Side-chain changes in a minibinder directed at a KTSC domain-containing protein

The chosen site on this KTSC domain-containing protein poses a mixed chemical problem. Aromatic rings on its strands lie beside loops and a helical stretch rich in hydroxyl groups and arginines, so a binder must cover nonpolar surface while finding partners for the polar groups it buries. All structures and binding outcomes described here are computed, and none has been measured.

The target sequence is: MSADFNRTLCARTIGTKTDMQPYRNLSGKSGVAAFEIGDDFVKVLFRDNPRVYVYSTPPIAIAKIEQMKGLALVGRGLATFISRNSDVRAGFS

The starting design, a 65-residue minibinder, is: QDPEDVNPDDFDVDILEAFLGDIESEDDARYLFEVIKVILKKTGGKDKKLRKILKKVVKEFGLSQ

Here is the predicted structure of the unmutated complex.
């Protein structure tokens, strides 16, 4: 959980078990609902699907995981990145 | 990634639907269109949800086959 929690507004206040926070969805059309960032992973929850997709390093390259963290926090382009990067797609659990 | 090299097992329909909602360029729309065509070709063309997504991208972005 990031120390910057108060600036992004107390997302931790609701159930600490998953620590998932809502995806900002700046386009308004993305099917990504929520995400969770850890030291070596990004978890992604898609709309209307209860499965949590875990993308982690290893096996995914560290640089790709860091880029996913940035896209998740911005709230734009995460699904596109996953879809266009085979090494990311192949590495989920 | 080149659409012809797509492994159907790497895609969940919900991920592809999320991608459809992400699209802001014709290039991304064409990529999704080609990826779905390849998946349908490799899996025998029977997935109705994939066909529905294909129809949406064609209609929304004015693509021709």

The binder meets the target through its opening loop, its first two helices and the loop between them. Each candidate is made from the working design, the best so far, and is compared with it.

The first candidate is p.Ile15Met/p.Asp28Tyr. Ile15, on the binder's first helix, rests against the target's Phe46 and Tyr53, while Asp28, on the second, forms a salt bridge with the target's Arg84. The candidate is predicted to bind worse, and no reliable bound arrangement emerges. Either the more flexible methionine or the lost charge could be responsible.

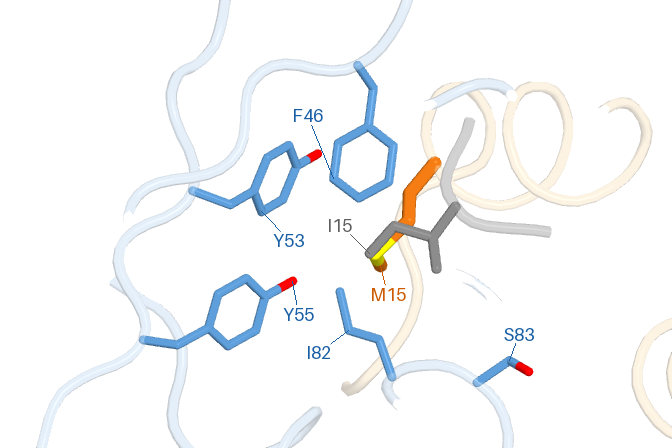
The p.Ile15Met change near the target's Phe46 and Tyr53, with the old side chain gray, the new one orange and target residues blue. The close-ups each come from a single predicted structure, whose polar contacts are dashed; the text follows the consensus of the predictions, so the two can differ.

The change p.Ala18Ser adds a hydroxyl to a first-helix residue that lies against the target's Gly31 and Phe46. This is a poorer predicted binder, with no dependable placement on the target. A polar group may be costly to bury beside the phenyl ring.

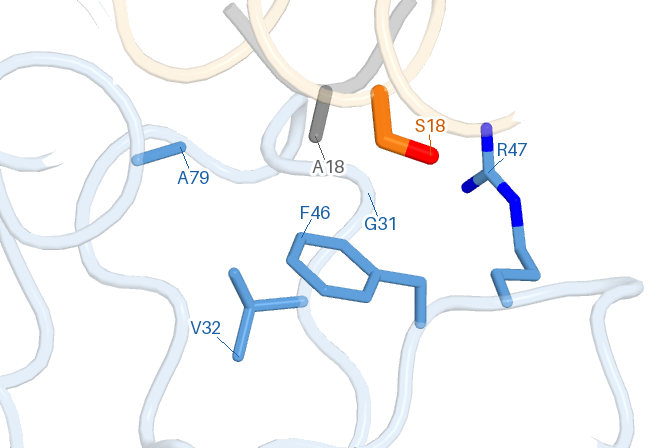
The p.Ala18Ser change beside the target's Gly31, Val32 and Phe46.

In p.Gln1His/p.Phe11Met, both changes fall in the opening loop. Gln1 touches the target's Ser86 and hydrogen-bonds to its Arg89, and Phe11 lies against its Ser83 and Arg89. Predicted binding is about the same, so the starting design stays. His1 shifts to the target's Arg84 and Asn85, and Met11 keeps only the Arg89 contact. The binder's Asp10 gains a contact while its Asp22 loses hydrogen bonds, so gains and losses may cancel.

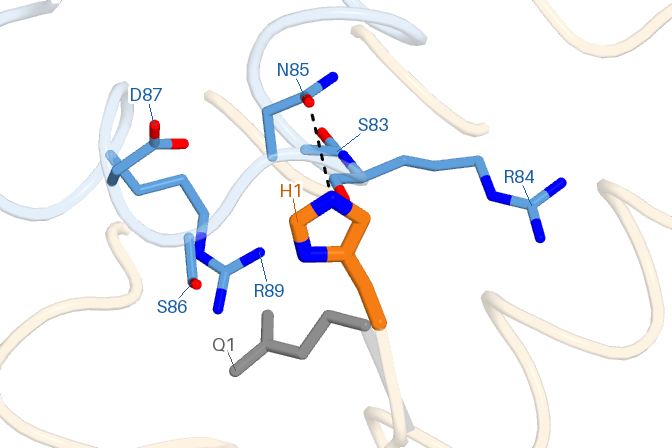
The p.Gln1His change near the target's Arg84, Asn85, Ser86 and Arg89.

With p.Asp22Glu, an acid on the first helix grows by one methylene. Asp22 touches the target's Gly77 and Ala79 and hydrogen-bonds to its Ser30, its Thr80 and the backbone of Ala79 and Thr80. The candidate is predicted to bind better and becomes the working design. Glu22 keeps these interactions, packs against Ser30, and adds hydrogen bonds to the target's Tyr23 and the backbone of its Gly77 and Leu78. A target helix begins here, and the longer side chain probably seats its carboxylate more comfortably among the exposed amide groups.

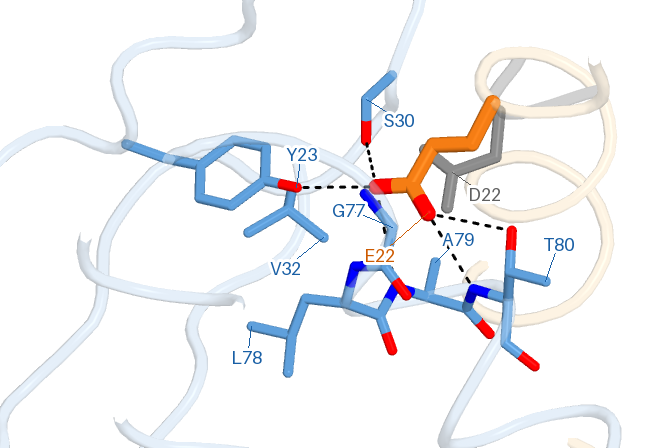
The p.Asp22Glu change among the target's Tyr23, Ser30 and Gly77 to Thr80.

The pair p.Phe19Trp/p.Glu22Arg reverses the charge at that hydrogen-bonding position and enlarges a first-helix ring that covers the target's Ala79, Thr80, Ser83 and Arg84. The result is a poorer predicted binder whose position on the target is uncertain. Arginine cannot accept hydrogen bonds as a carboxylate does, and tryptophan may crowd the target helix, but the two effects cannot be separated.

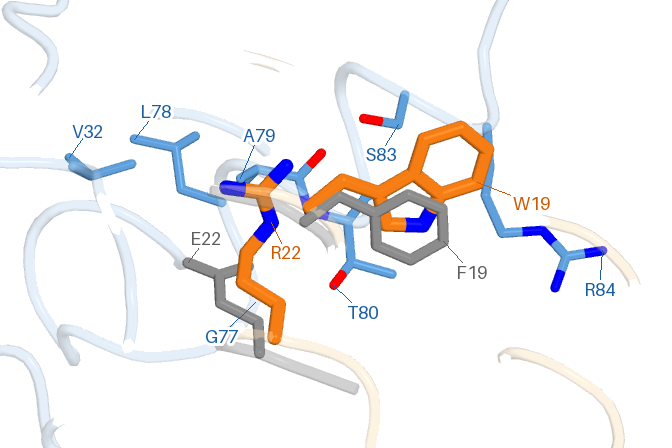
The p.Phe19Trp/p.Glu22Arg variant laid onto the earlier design's pose, near the target's Gly77 to Thr80, Ser83 and Arg84.

Just ahead of the first helix, p.Asp12Pro replaces a loop residue that touches and hydrogen-bonds to the target's Tyr53. This candidate is predicted to bind far better and is carried forward. Pro12 still lies against Tyr53, and the binder's Asp10 now forms a salt bridge with the target's Arg89 and touches its Ala90, although the binder's Ile15 and Phe19 give up some contact. Proline probably offers the tyrosine a good nonpolar partner while stiffening the loop in a useful shape.

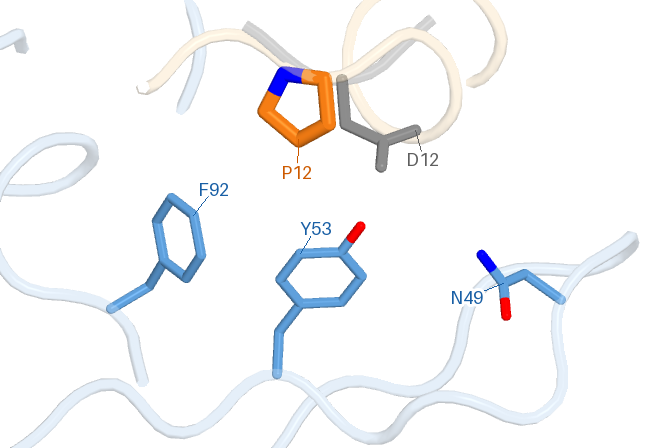
The p.Asp12Pro change near the target's Asn49, Tyr53 and Phe92.

The candidate p.Asp9Leu/p.Phe33Met alters a loop residue that only grazes the target's Phe92 and a second-helix residue with no lasting target contact. It is a better predicted binder, and both changes enter the working design. The new residues are no more engaged than the old, and the binder's Glu22 loses its hydrogen bond to the target's Tyr23. The contacts do not explain the gain, and neither change can be credited alone.

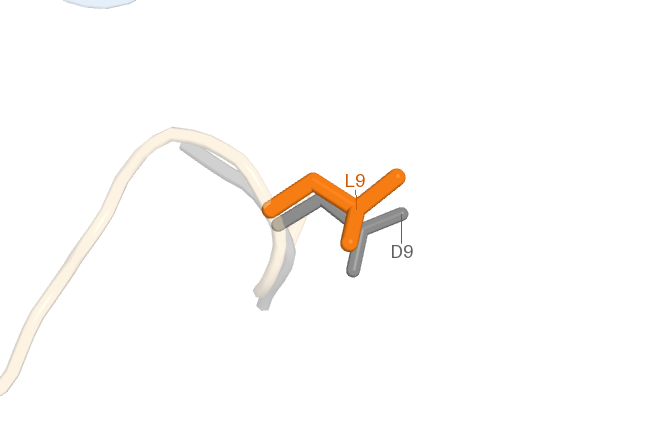
The p.Asp9Leu change, with no target residue close enough to be drawn.

In p.Phe19Met/p.Glu22Asp, the ring now resting on the target's Thr80 and Ser83 becomes a flexible chain, and the acid bonded to its Ser30, Ala79 and Thr80 is shortened. The candidate is predicted to bind far worse. Met19 touches the same residues and also Ala79, while Asp22 keeps the hydrogen bonds but no longer packs against Ser30 or Ala79. Other contacts shift, and the binder's Asp14 stops packing against the target's Tyr53. A looser fit is plausible, though this pair cannot apportion the loss.

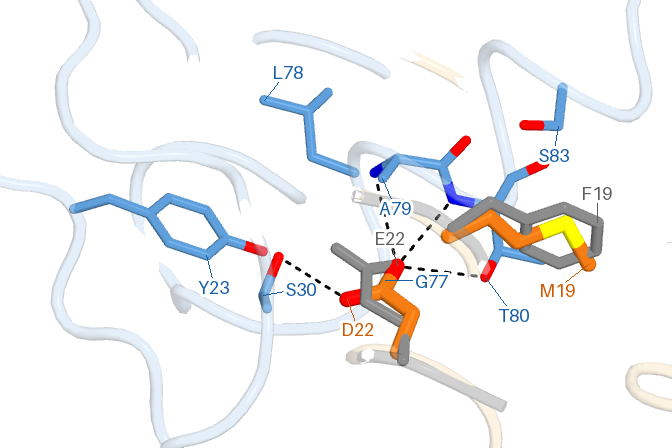
The p.Phe19Met/p.Glu22Asp changes near the target's Ser30, Ala79, Thr80 and Ser83.

The change p.Ala18Val puts a branched side chain in place of the methyl that meets the target's Gly31 and Phe46. It gives a far poorer predicted binder, without a credible bound arrangement. Taken with the serine result, this suggests a space too tight for much beyond a methyl group, whether the addition is polar or nonpolar.

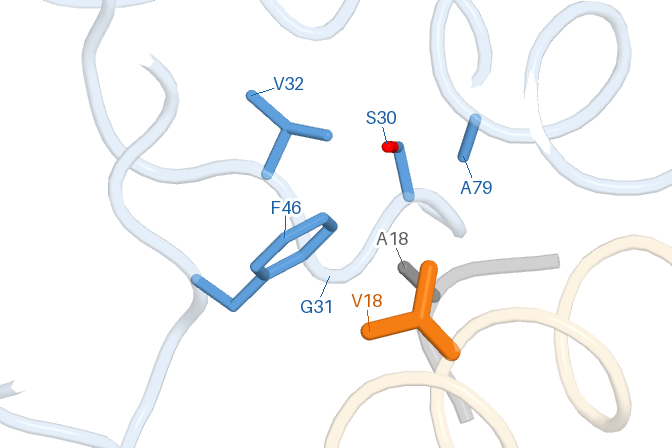
The p.Ala18Val change beside the target's Gly31, Val32, Phe46 and Ala79.

The candidate p.Ile15Leu/p.Ala18Tyr changes that same alanine together with Ile15, which now lies against the target's Phe46 and Ile82. It is predicted to bind far worse, and the complex cannot be modelled with confidence. A tyrosine probably overfills the space at position 18, so little can be concluded about leucine at position 15.

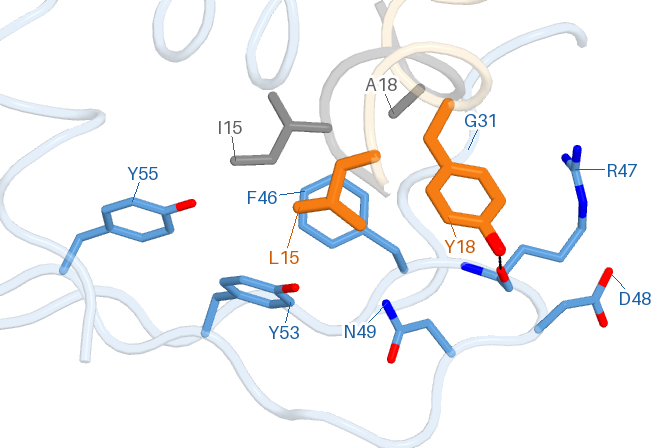
The p.Ile15Leu/p.Ala18Tyr changes near the target's Gly31, Phe46 and Tyr53.

On the second helix, p.Tyr31Leu removes a phenol that lies along the target's Arg84 and hydrogen-bonds to the backbone of its Ser83. The outcome is a far poorer predicted binder. Leu31 still touches Arg84, but the hydrogen bond is gone, and the binder's Gln1 moves from the target's Ser86 to Arg84. Leucine lacks both the hydroxyl and a flat aromatic face for the arginine, and both probably matter.

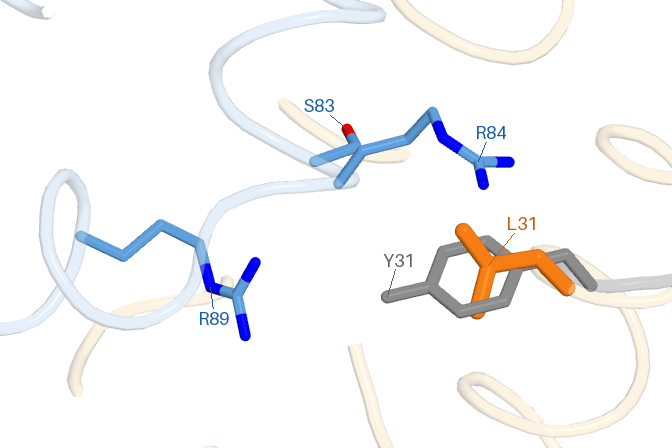
The p.Tyr31Leu change near the target's Ser83, Arg84 and Arg89.

The change p.Asp10Glu lengthens a loop acid that forms a salt bridge with the target's Arg89 and touches its Ala90 and Phe92. This candidate is predicted to bind far worse. Glu10 keeps the salt bridge but leaves Phe92, and the binder's Gln1 loses its hold on the target's Ser86 and Arg89, although new contacts appear elsewhere. The extra length may displace a loop that fits well around aspartate.

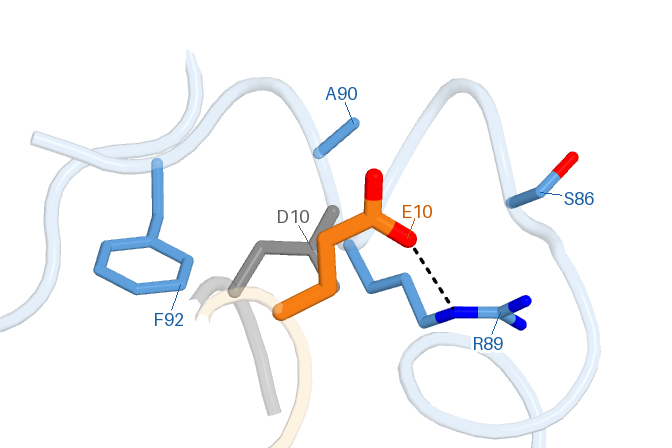
The p.Asp10Glu change near the target's Arg89, Ala90 and Phe92.

With p.Pro12Lys, a long cationic side chain replaces the ring lying against the target's Tyr53. The candidate is a far poorer predicted binder. Lys12 touches the target's Tyr53 and Phe92 but brings its charge close to the target's Arg51, and the salt bridge from the binder's Asp10 to the target's Arg89 disappears. Repulsion may contribute, and since that bridge is also absent with aspartate at position 12, proline seems to help position the loop.

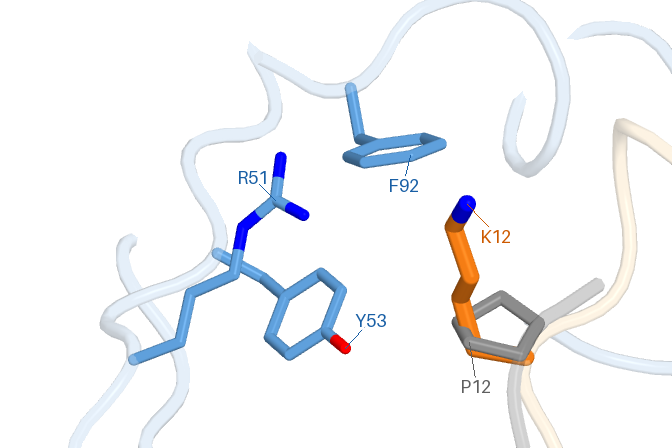
The p.Pro12Lys change near the target's Arg51, Tyr53 and Phe92.

The pair p.Val6Ile/p.Glu22Asp enlarges a loop residue that merely brushes the target's Arg89 and shortens the acid held by its Ser30, Ala79 and Thr80. It is predicted to bind worse. Ile6 remains marginal, while Asp22 retains the hydrogen bonds but loses the packing against Ser30, and the binder's Asp14 no longer packs against the target's Tyr53. The shorter acid is the likelier cause, given its closer involvement.

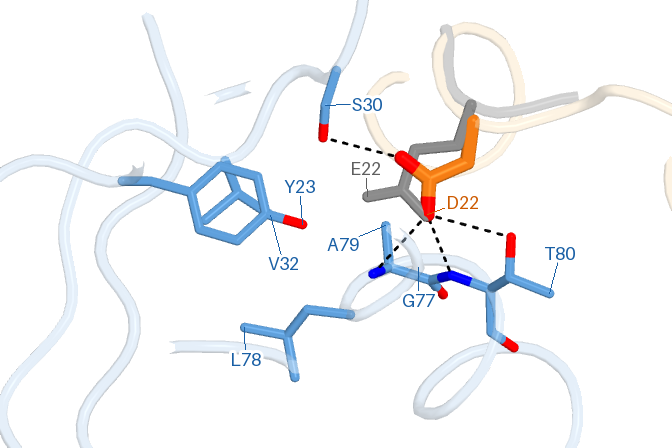
The p.Glu22Asp change among the target's Tyr23, Ser30 and Gly77 to Thr80.

The change p.Asp28Ser neutralizes the second-helix residue that forms a salt bridge with the target's Arg84. A far poorer predicted binder results. Ser28 hydrogen-bonds to the same arginine and the other contacts hold, so the loss most likely reflects the missing negative charge, which the earlier tyrosine also lacks.

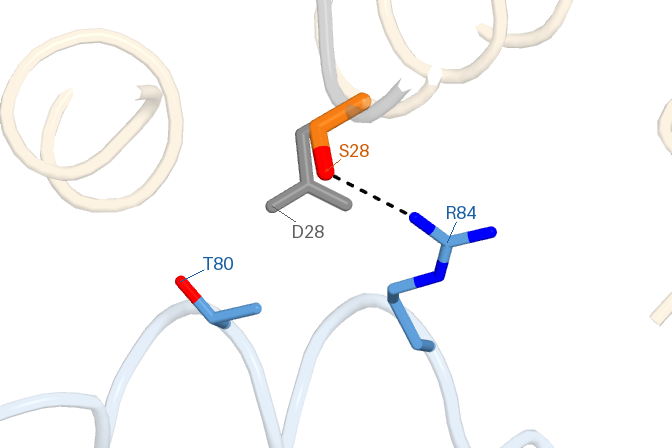
The p.Asp28Ser change near the target's Thr80 and Arg84.

In p.Leu9Met/p.Gly21Ser, both positions lie at the margin: Leu9 grazes the target's Phe92, and Gly21 only skims its Ser27, Lys29 and Ser30. The candidate is predicted to bind about as well as the working design, which is retained. Met9 stays peripheral, while Ser21 touches Ser30 and hydrogen-bonds to the backbone of the target's Lys29 and Gly31. Such bonds may do little more than replace those to water.

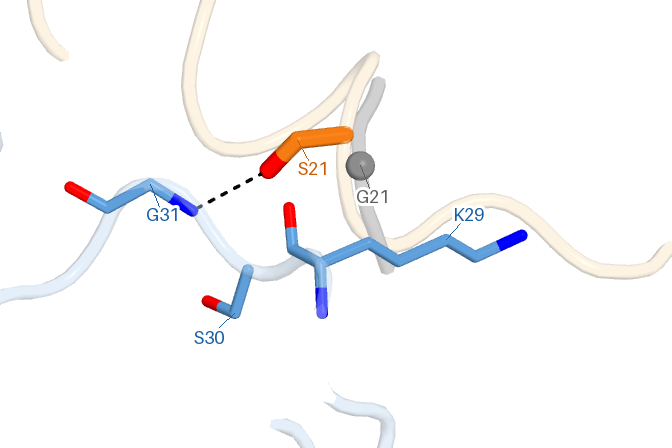
The p.Gly21Ser change beside the target's Lys29, Ser30 and Gly31.

The change p.Tyr31Trp substitutes a larger aromatic group for the phenol that meets the target's Arg84 and the backbone of its Ser83. It is predicted to bind worse. Trp31 touches both residues without making the hydrogen bond, and the binder's Asp10 loses its salt bridge to the target's Arg89. The penalty is milder than with leucine, suggesting that an aromatic face helps but does not make up for the hydroxyl.

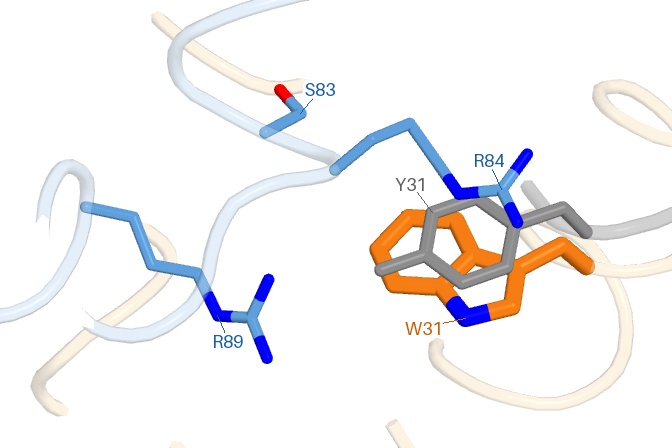
The p.Tyr31Trp change near the target's Ser83, Arg84 and Arg89.

Made alone, p.Glu22Asp shortens the acid that packs against the target's Ser30, Gly77 and Ala79 and hydrogen-bonds in that pocket. This is a poorer predicted binder. Asp22 keeps the hydrogen bonds, but the packing against Ser30 is lost, as is that of the binder's Asp14 against the target's Tyr53. Glutamate's advantage therefore seems to lie in reach and fit, and shortening it could by itself account for the p.Val6Ile/p.Glu22Asp result.

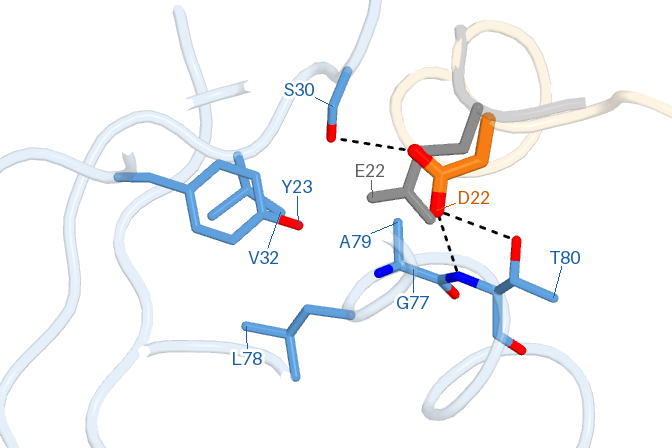
The p.Glu22Asp change near the target's Ser30, Gly77, Ala79 and Thr80.

The best design overall carries p.Asp9Leu/p.Asp12Pro/p.Asp22Glu/p.Phe33Met. It is predicted to bind far better than the starting design, and its interface is modelled with confidence.

Its sequence is: QDPEDVNPLDFPVDILEAFLGEIESEDDARYLMEVIKVILKKTGGKDKKLRKILKKVVKEFGLSQ

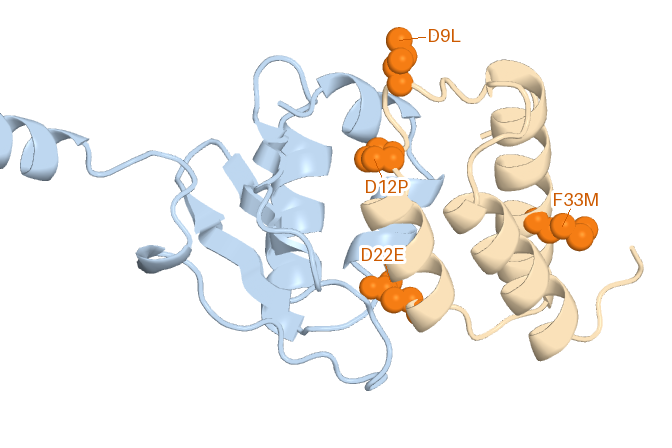
The final complex, with the target pale blue, the binder pale orange and side chains that differ from the start as orange spheres.

The predictions favor a binder that presents acids of the proper length to this target. Glutamate at binder position 22 suits the start of the target helix at Ala79 and Thr80, aspartate at 10 suits the target's Arg89, and aspartate at 28 pairs with its Arg84. Tyrosine at 31 complements that pair with a ring against the arginine and a hydrogen bond to the target's backbone. Proline is favored at 12, against the target's Tyr53, and alanine at 18, against its Gly31 and Phe46. The binder's Ile15 and Phe19 supply nonpolar packing, though they are changed only alongside other residues, and its Asp14 and Glu24 make polar contacts whose worth is untested.

The predictions disfavor anything larger than alanine among the residues tried at binder position 18, a positive charge at 12 near the target's Arg51, a neutral residue at 28 and the loss of the phenol at 31. They also warn against treating aspartate and glutamate as interchangeable, since at positions 10 and 22 a single methylene alters predicted binding even when the salt bridge or hydrogen bonds survive.